Engineer: The target is the flagellar assembly protein FliH from Geobacillus, possibly just one domain of it, and the binder is a 77-residue minibinder.

Target sequence: MSEHRALIEQARRLAERANTEFYARIESTAEAMLEVALKAAERILGAALEGDRNAFLPLVHQALQEVRQQTEVAVYVHPHGYEIVAEQKELLKSVFPHRVDLFIYPDDALPEYGCVVETPFGRIEAGVDVQLERLREALYRRLKEGAFSELAGAS

Starting binder: RLSADEFYRIARRLIRRAYRRGRIGRKEYRFLLRLARNYYRRARGERDAREASREADRSDRRFLRLLRYLARRARAA

Backbone model:
């Protein structure tokens, strides 16, 4: 009698531990695969951007979307892209639905494809490295959200 | 390491110099003065001295690099 109940309780504890370890392994494997995919994406983007100064225009254009409501904006870019971005200043103003004072400056302390947008109300860091980090954070949030939902559903 | 007062004094001097030498127009002059005042107010209003000091220092360095760039452009003209 006592031996049968002890064996049942041991089996239950073993099953609970195995289940916990299984889901932990799945989560760590998915995280590792995500990191590899993100590193591969970074290498592909780096190769595609190598020496391409025209790539600065889309980066700045995308950053300006975050401040379309502002009327005074400063953009800091790495010197490698400064002339191209400054030459297309009027095109970049088309992002704004109104008249805007747009000032473009070089900053050699930025990463090669770094971009910072500053207004009187705040600043936004943008650029390839920042966008990849934002993508990484979004994907990890979805991964943990999905794994948590599956665990809650399986209990 | 500059105090907030020293930073503000130097920034205004550089902005005025760039304006007098024709490197920036009136709109940019007023904009840069407003930025300098915002940096100054942030540096004086910090509540977490250690963490806020690092952020203020990075912001000040970027702004001073900009002002030195504008000053160099004025000299080249």
């Amino acid at each position: 009698m006592s031996e049968h109940r002890a064996l049942i309780e041991q089996a239950r504890r073993l099953a609970e531990r195995a289940n916990t370890e299984f889901y932990a392994r799945i989560e760590s494997t998915a995280e590792a695969m995500l990191e590899v995919a993100l590193k591969a994406a970074e290498r592909i983007l780096g190769a595609a951007l190598e020496g391409d100064r025209n790539a600065f225009l889309p980066l700045v254009h995308q950053a300006l979307q975050e401040v379309r409501q502002q009327t005074e904006v400063a953009v800091y870019v790495h010197p490698h892209g400064y002339e191209i971005v400054a030459e297309q200043k009027e095109l970049l103003k088309s992002v704004f639905p109104h008249r805007v004072d747009l000032f473009i400056y070089p900053d050699d302390a930025l990463p090669e494809y770094g971009c910072v947008v500053e207004t009187p109300f705040g600043r936004i860091e943008a650029g390839v490295d920042v966008q990849l980090e934002r993508l990484r954070e979004a994907l990890y949030r979805r991964l943990k959200e999905g794994a948590f939902s599956e665990l809650a559903g399986a209990s | 390491r500059l105090s907030a007062d020293e930073f503000y004094r130097i920034a205004r001097r550089l902005i005025r110099r760039a304006y007098r030498r024709g490197r920036i127009g009136r709109k940019e002059y007023r904009f840069l003065l407003r930025l300098a005042r915002n940096y100054y107010r942030r540096a004086r209003g910090e509540r977490d001295a250690r963490e806020a000091s690092r952020e203020a220092d990075r912001s000040d360095r970027r702004f001073l690099r900009l002002l030195r760039y504008l000053a160099r452009r004025a000299r080249a003209a």

Where does the binder sit?

Analyst: Its second and third helices lie across a site made mostly of strands, where the target's aromatic Y76, F103 and Y105 are accompanied by charged residues such as E72, D101, D107 and R123. All structures and binding effects here come from computational prediction, not from experiments.

Engineer: The first mutant is E28→D/L66→I. Binder E28 lies against target F103 and Y105 and hydrogen-bonds to the latter, while binder L66 rests on target Y76 and Y105. What happens?

Analyst: Predicted affinity falls, so the starting design remains the baseline, the best design so far. The mutant cannot be placed reliably on the target. The shorter aspartate may fail to reach target Y105, but its effect cannot be separated from the isoleucine's.

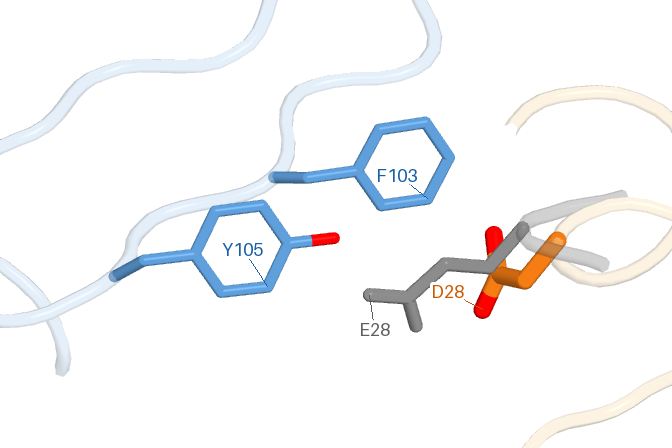
E28→D overlaid on the baseline pose near target F103 and Y105, with the old side chain gray, the new one orange and target residues blue. These views use one predicted model apiece and draw its polar contacts as dashes; some don't hold up in repeat predictions, and the text doesn't count them.

Engineer: What about K27→R/Y39→H, in helix 2? Binder K27 forms a salt bridge with target D101, close to the target's positive R99, and binder Y39 hydrogen-bonds to target E118.

Analyst: This mutant is predicted to bind better, and both changes enter the baseline. Arginine keeps the lysine's contacts, while histidine only grazes target E118. The contacts do not explain the gain, and neither change can be credited alone.

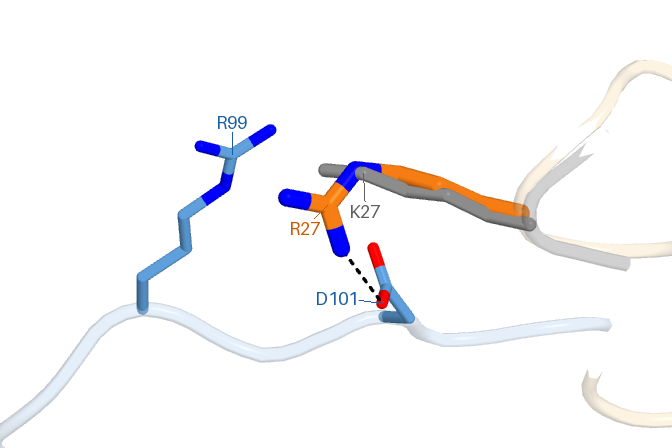
K27→R beside target R99 and D101.

Engineer: Next is L32→P/L35→N, in the same helix. Binder L32 brushes target Y105, and binder L35 leans on target E118.

Analyst: The modelled interface deteriorates sharply, leaving no dependable bound arrangement. Proline lacks the backbone hydrogen that helical bonding needs, and asparagine replaces a nonpolar packing surface with a polar one. Either could be responsible, and both are dropped.

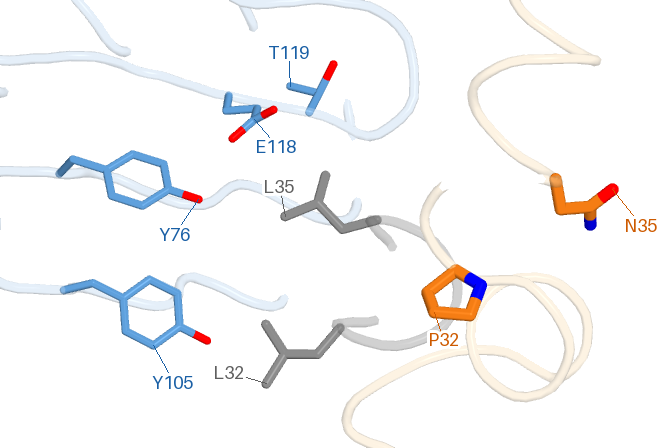
L32→P/L35→N overlaid on the baseline pose, with target Y76, Y105, E118 and T119.

Engineer: How does L32→W/L66→W fare? It replaces that same lightly engaged leucine, along with the helix 3 leucine that meets target Y76 and Y105.

Analyst: It is predicted to bind far worse than the baseline, and its contacts are too uncertain to describe. The bulky indole rings may crowd the target's tyrosines or disturb the packing between the binder's helices.

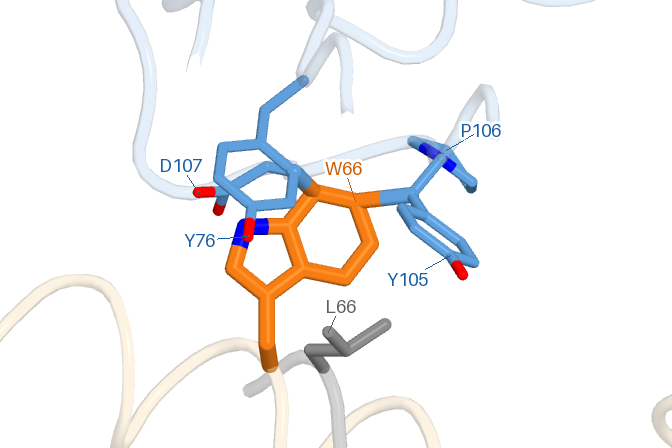
L66→W with target Y76, Y105, P106 and D107.

Engineer: R42→E reverses a charge in helix 2, where the binder's arginine sits near another positive residue, target R123. What is the result?

Analyst: Predicted affinity decreases greatly, and no credible docking emerges. The contacts do not account for this, since removing a repulsion would ordinarily help. Perhaps the arginine supports the binder's own fold, or its charge suits a site with several acidic residues.

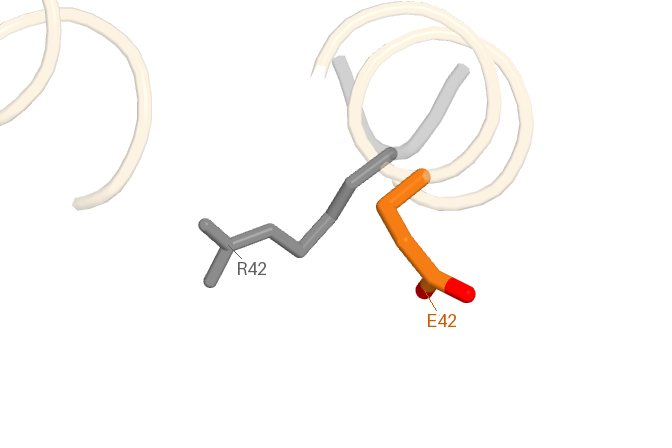
R42→E overlaid on the baseline pose, with no target residue near enough to draw.

Engineer: Then comes E28→V alone, replacing the glutamate that touches target F103 and hydrogen-bonds to target Y105.

Analyst: That change is predicted to be very harmful, with the binder's position left unresolved. Valine's side chain is shorter, cannot hydrogen-bond and is less suited to a helix, any of which might matter here.

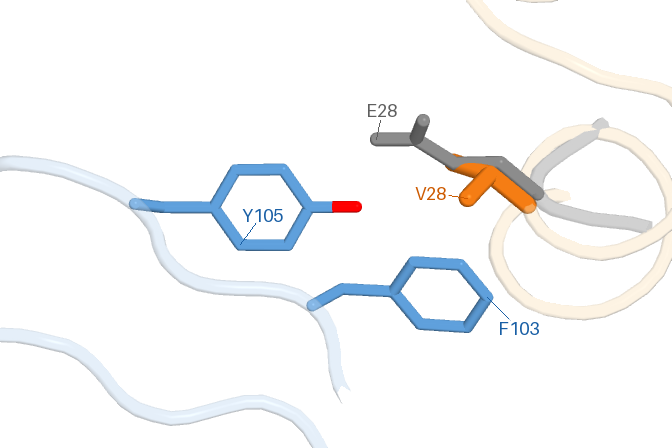
E28→V overlaid on the baseline pose beside target F103 and Y105.

Engineer: And E28→Y, which puts a ring where the glutamate meets those same target aromatics?

Analyst: Predicted affinity falls steeply here too, without a trustworthy complex, so E28 stays. Since neither a small nonpolar residue nor a large aromatic one substitutes, the position probably depends on glutamate's particular reach and its carboxylate bond to target Y105.

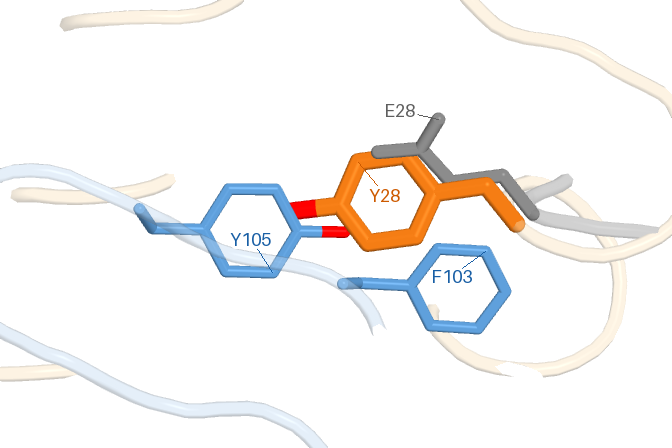
E28→Y overlaid on the baseline pose beside target F103 and Y105.

Engineer: Binder R34, in helix 2, makes a salt bridge with target E72 and lies against target P120. What does R34→D do?

Analyst: The mutant is predicted to bind much worse and has no well-defined placement. The likely cause is that a short acidic side chain now faces the target's E72, turning attraction into repulsion.

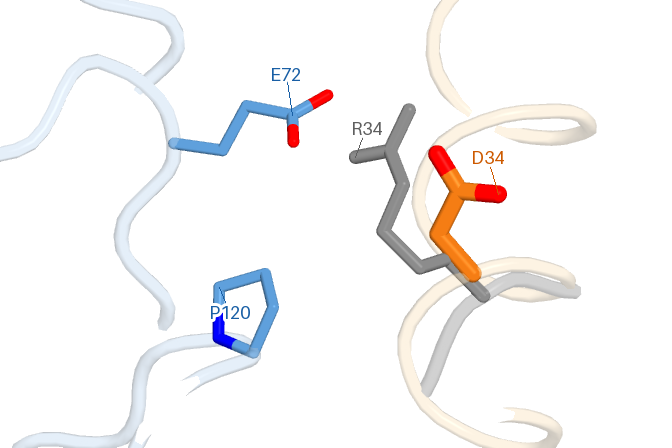
R34→D overlaid on the baseline pose, with target E72 and P120.

Engineer: What about F31→N? This helix 2 phenylalanine nestles among target E72, A74, F103 and P120.

Analyst: The modelled interface deteriorates badly, and no new contacts can be assigned. A small polar amide presumably cannot cover the largely nonpolar patch that the ring occupies.

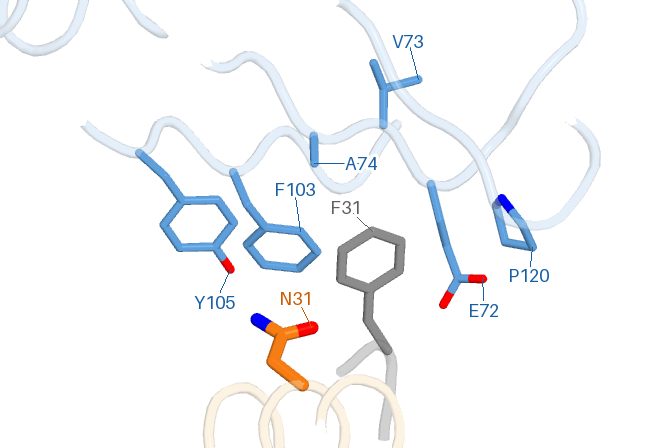
F31→N overlaid on the baseline pose, with target E72, V73, A74, F103, Y105 and P120.

Engineer: Now L66→V, which shortens the helix 3 side chain resting on target Y76 and Y105.

Analyst: Predicted affinity rises, and V66 joins the baseline. Valine still touches both tyrosines. Elsewhere, binder F31, L35 and H39 gain packing against target V73, P120 and E118 respectively, while binder R27 loses its packing against target D101. The smaller residue may let helix 2 settle differently. Valine branches near the backbone as isoleucine does, so branching alone is unlikely to explain the first mutant.

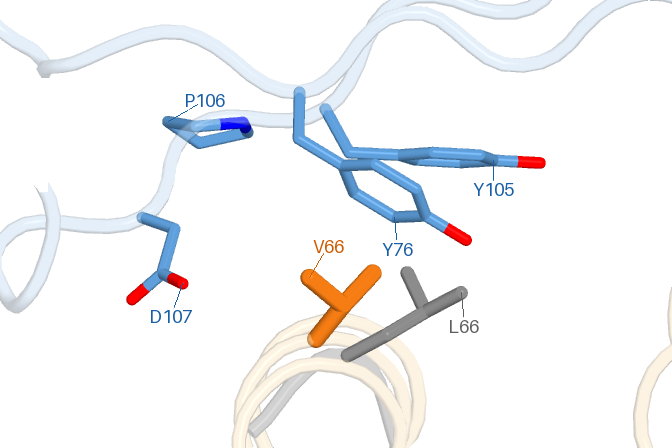
L66→V with target Y76, Y105, P106 and D107.

Engineer: F63→M/R65→N also lies in helix 3. Binder F63 has only glancing contact with target Y76, and binder R65 forms a salt bridge with target D107 and touches target A109.

Analyst: Together they are predicted to be strongly harmful, and the binding geometry becomes uncertain. Asparagine cannot keep the salt bridge, and losing the phenylalanine might loosen the binder's core. Their separate shares are unknown, and neither is kept.

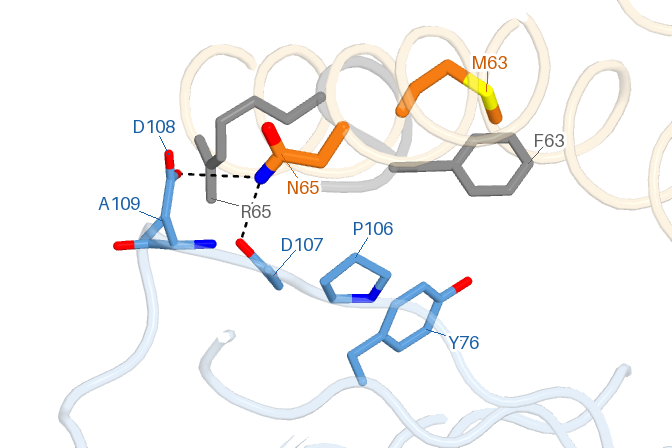
F63→M/R65→N with target Y76, P106, D107, D108 and A109.

Engineer: Further along that helix is Y69→W. In the current baseline, the tyrosine sits against target P106. How does it go?

Analyst: The modelled interface improves, making this the baseline. Tryptophan retains the contact with target P106 and also reaches target Y82. Its broader ring probably covers more surface at a spot with room for it.

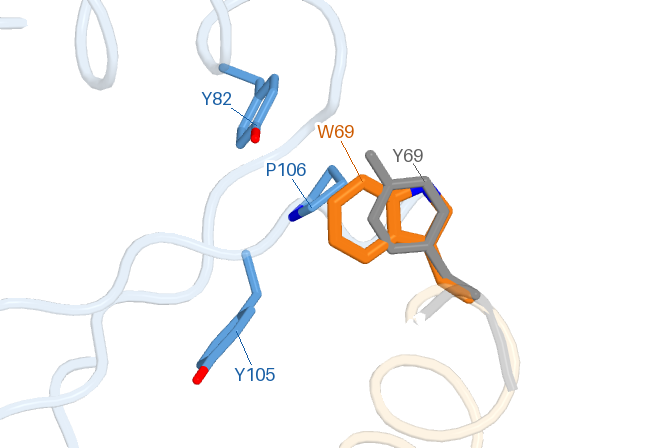
Y69→W with target Y82, Y105 and P106.

Engineer: Take F31→Y/L35→Y. Binder F31 now contacts target E72, V73, A74, F103 and P120, and binder L35 contacts target E118.

Analyst: Predicted affinity decreases by a wide margin, with no convincing fit to inspect. The added hydroxyl at position 31 may be hard to bury, or a ring at 35 may be too large. The pair does not tell us which.

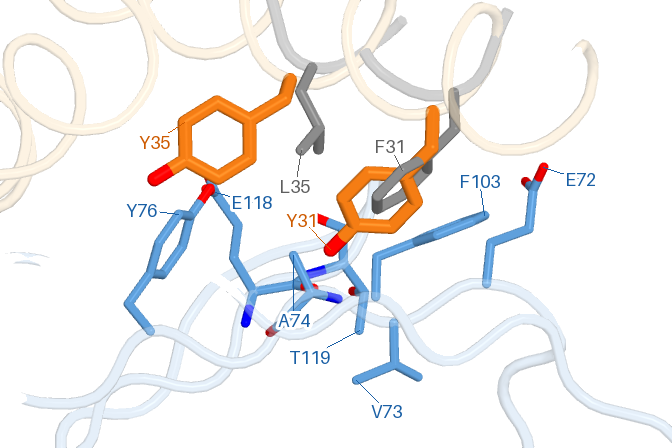
F31→Y/L35→Y overlaid on the baseline pose, with target E72, V73, A74, Y76, F103, E118 and T119.

Engineer: And F31→L alone, facing that same target patch?

Analyst: It too is predicted to bind far worse, and its location on the target is unclear. Leucine is nonpolar, so that property alone appears insufficient. Together with the asparagine result, this suggests that the patch needs phenylalanine's size and flat shape.

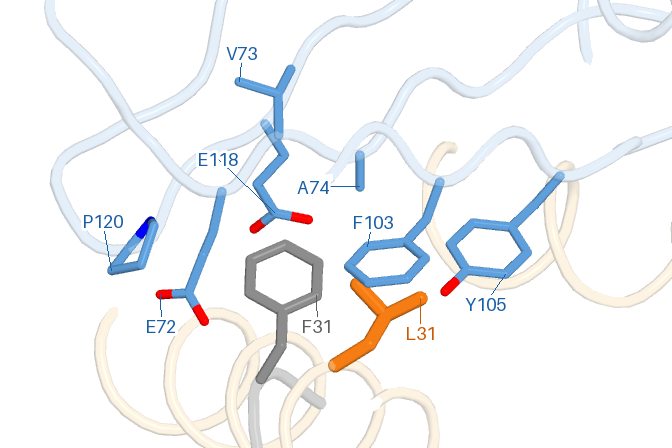
F31→L overlaid on the baseline pose, with target E72, V73, A74, F103, Y105, E118 and P120.

Engineer: What of R34→A/N38→T, in helix 2? Binder R34 pairs with target E72, and binder N38 hydrogen-bonds to the backbone of target P120.

Analyst: Predicted affinity falls a long way, no reliable complex appears, and the baseline stands. Alanine cannot form the salt bridge, and threonine may not reach the backbone, so either or both could contribute.

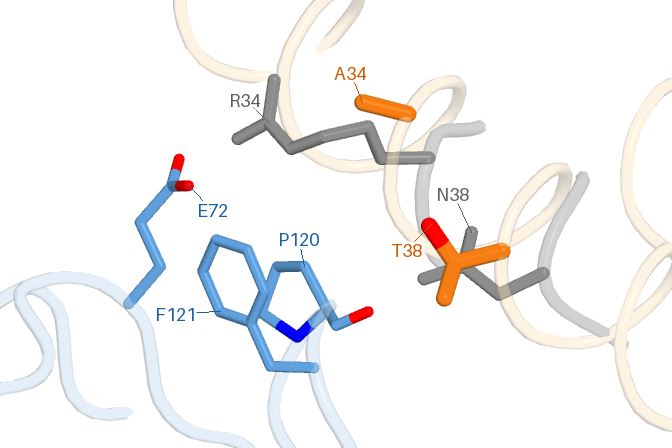
R34→A/N38→T overlaid on the baseline pose, with target E72, P120 and F121.

Engineer: How about R50→G/L70→I? Binder R50 is in a loop and has no persistent contact with the target, while binder L70, in helix 3, touches target Y105.

Analyst: Predicted affinity increases greatly, and both changes are kept. Glycine likewise makes no lasting target contact, and isoleucine still meets target Y105. Binder S59 gains a hydrogen bond to target R123, and binder W69 now lies against target Y105 too. Binder R62 is no longer close to the like charge of target R123. Also gone are a backbone hydrogen bond between binder E55 and target R123, and binder R65's contact with target A109. A more flexible loop or the reshaped side chain might reseat helix 3, but neither change is isolated.

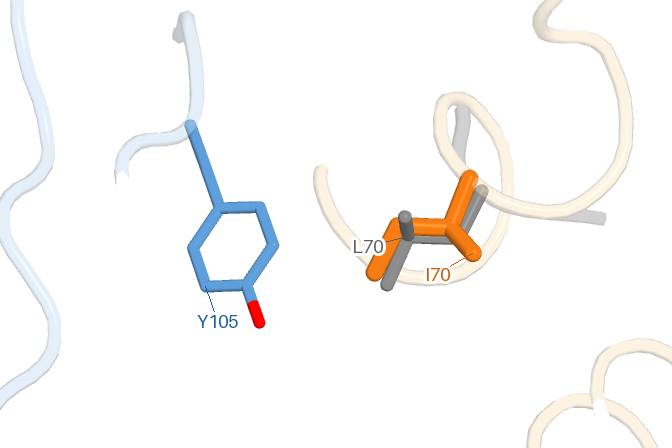
L70→I beside target Y105.

Engineer: Which design comes out best overall?

Analyst: The one carrying K27→R/Y39→H/R50→G/L66→V/Y69→W/L70→I. It is predicted to bind far better than the start, and its interface is modelled with confidence.

Final binder: RLSADEFYRIARRLIRRAYRRGRIGRREYRFLLRLARNHYRRARGERDAGEASREADRSDRRFLRVLRWIARRARAA

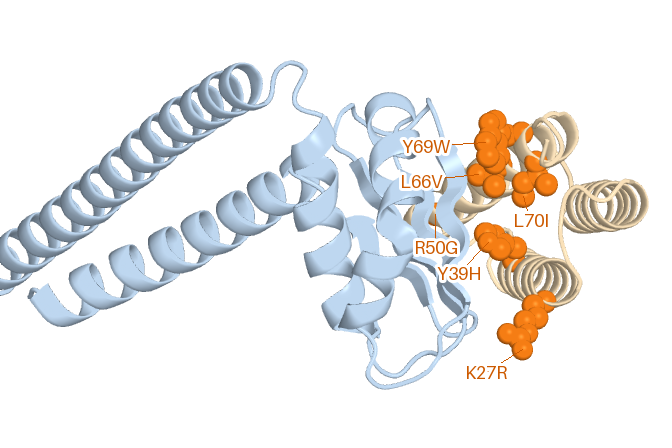
The whole final complex, with the target pale blue, the binder pale orange and side chains that differ from the start as orange spheres.

Engineer: So what does this target want from a binder?

Analyst: On binder helix 2, the predictions favor phenylalanine at 31 for the patch around target A74, F103 and P120, glutamate at 28 to hydrogen-bond with target Y105, and arginine at 34 to pair with target E72. Arginine is also favored over glutamate at 42, despite target R123 nearby. Binder R27, L35, N38 and H39 engage target D101, E118 and P120, though their individual worth is less certain because they change only in pairs.

On helix 3, the predictions favor a compact valine at 66 against target Y76 and Y105, and a broad tryptophan at 69 over target Y82, Y105 and P106. In the best model, binder I70 adds nonpolar contact with target Y105, binder R62 and R65 form salt bridges with target D107, and binder S59 hydrogen-bonds to target R123.

They argue against shrinking binder F31, trading binder E28 for a nonpolar or aromatic residue, and putting acids at 34 or 42. On the weaker evidence of paired changes, they also discourage proline within helix 2, large rings at 32, 35 or 66, and giving up the positive charge at 65.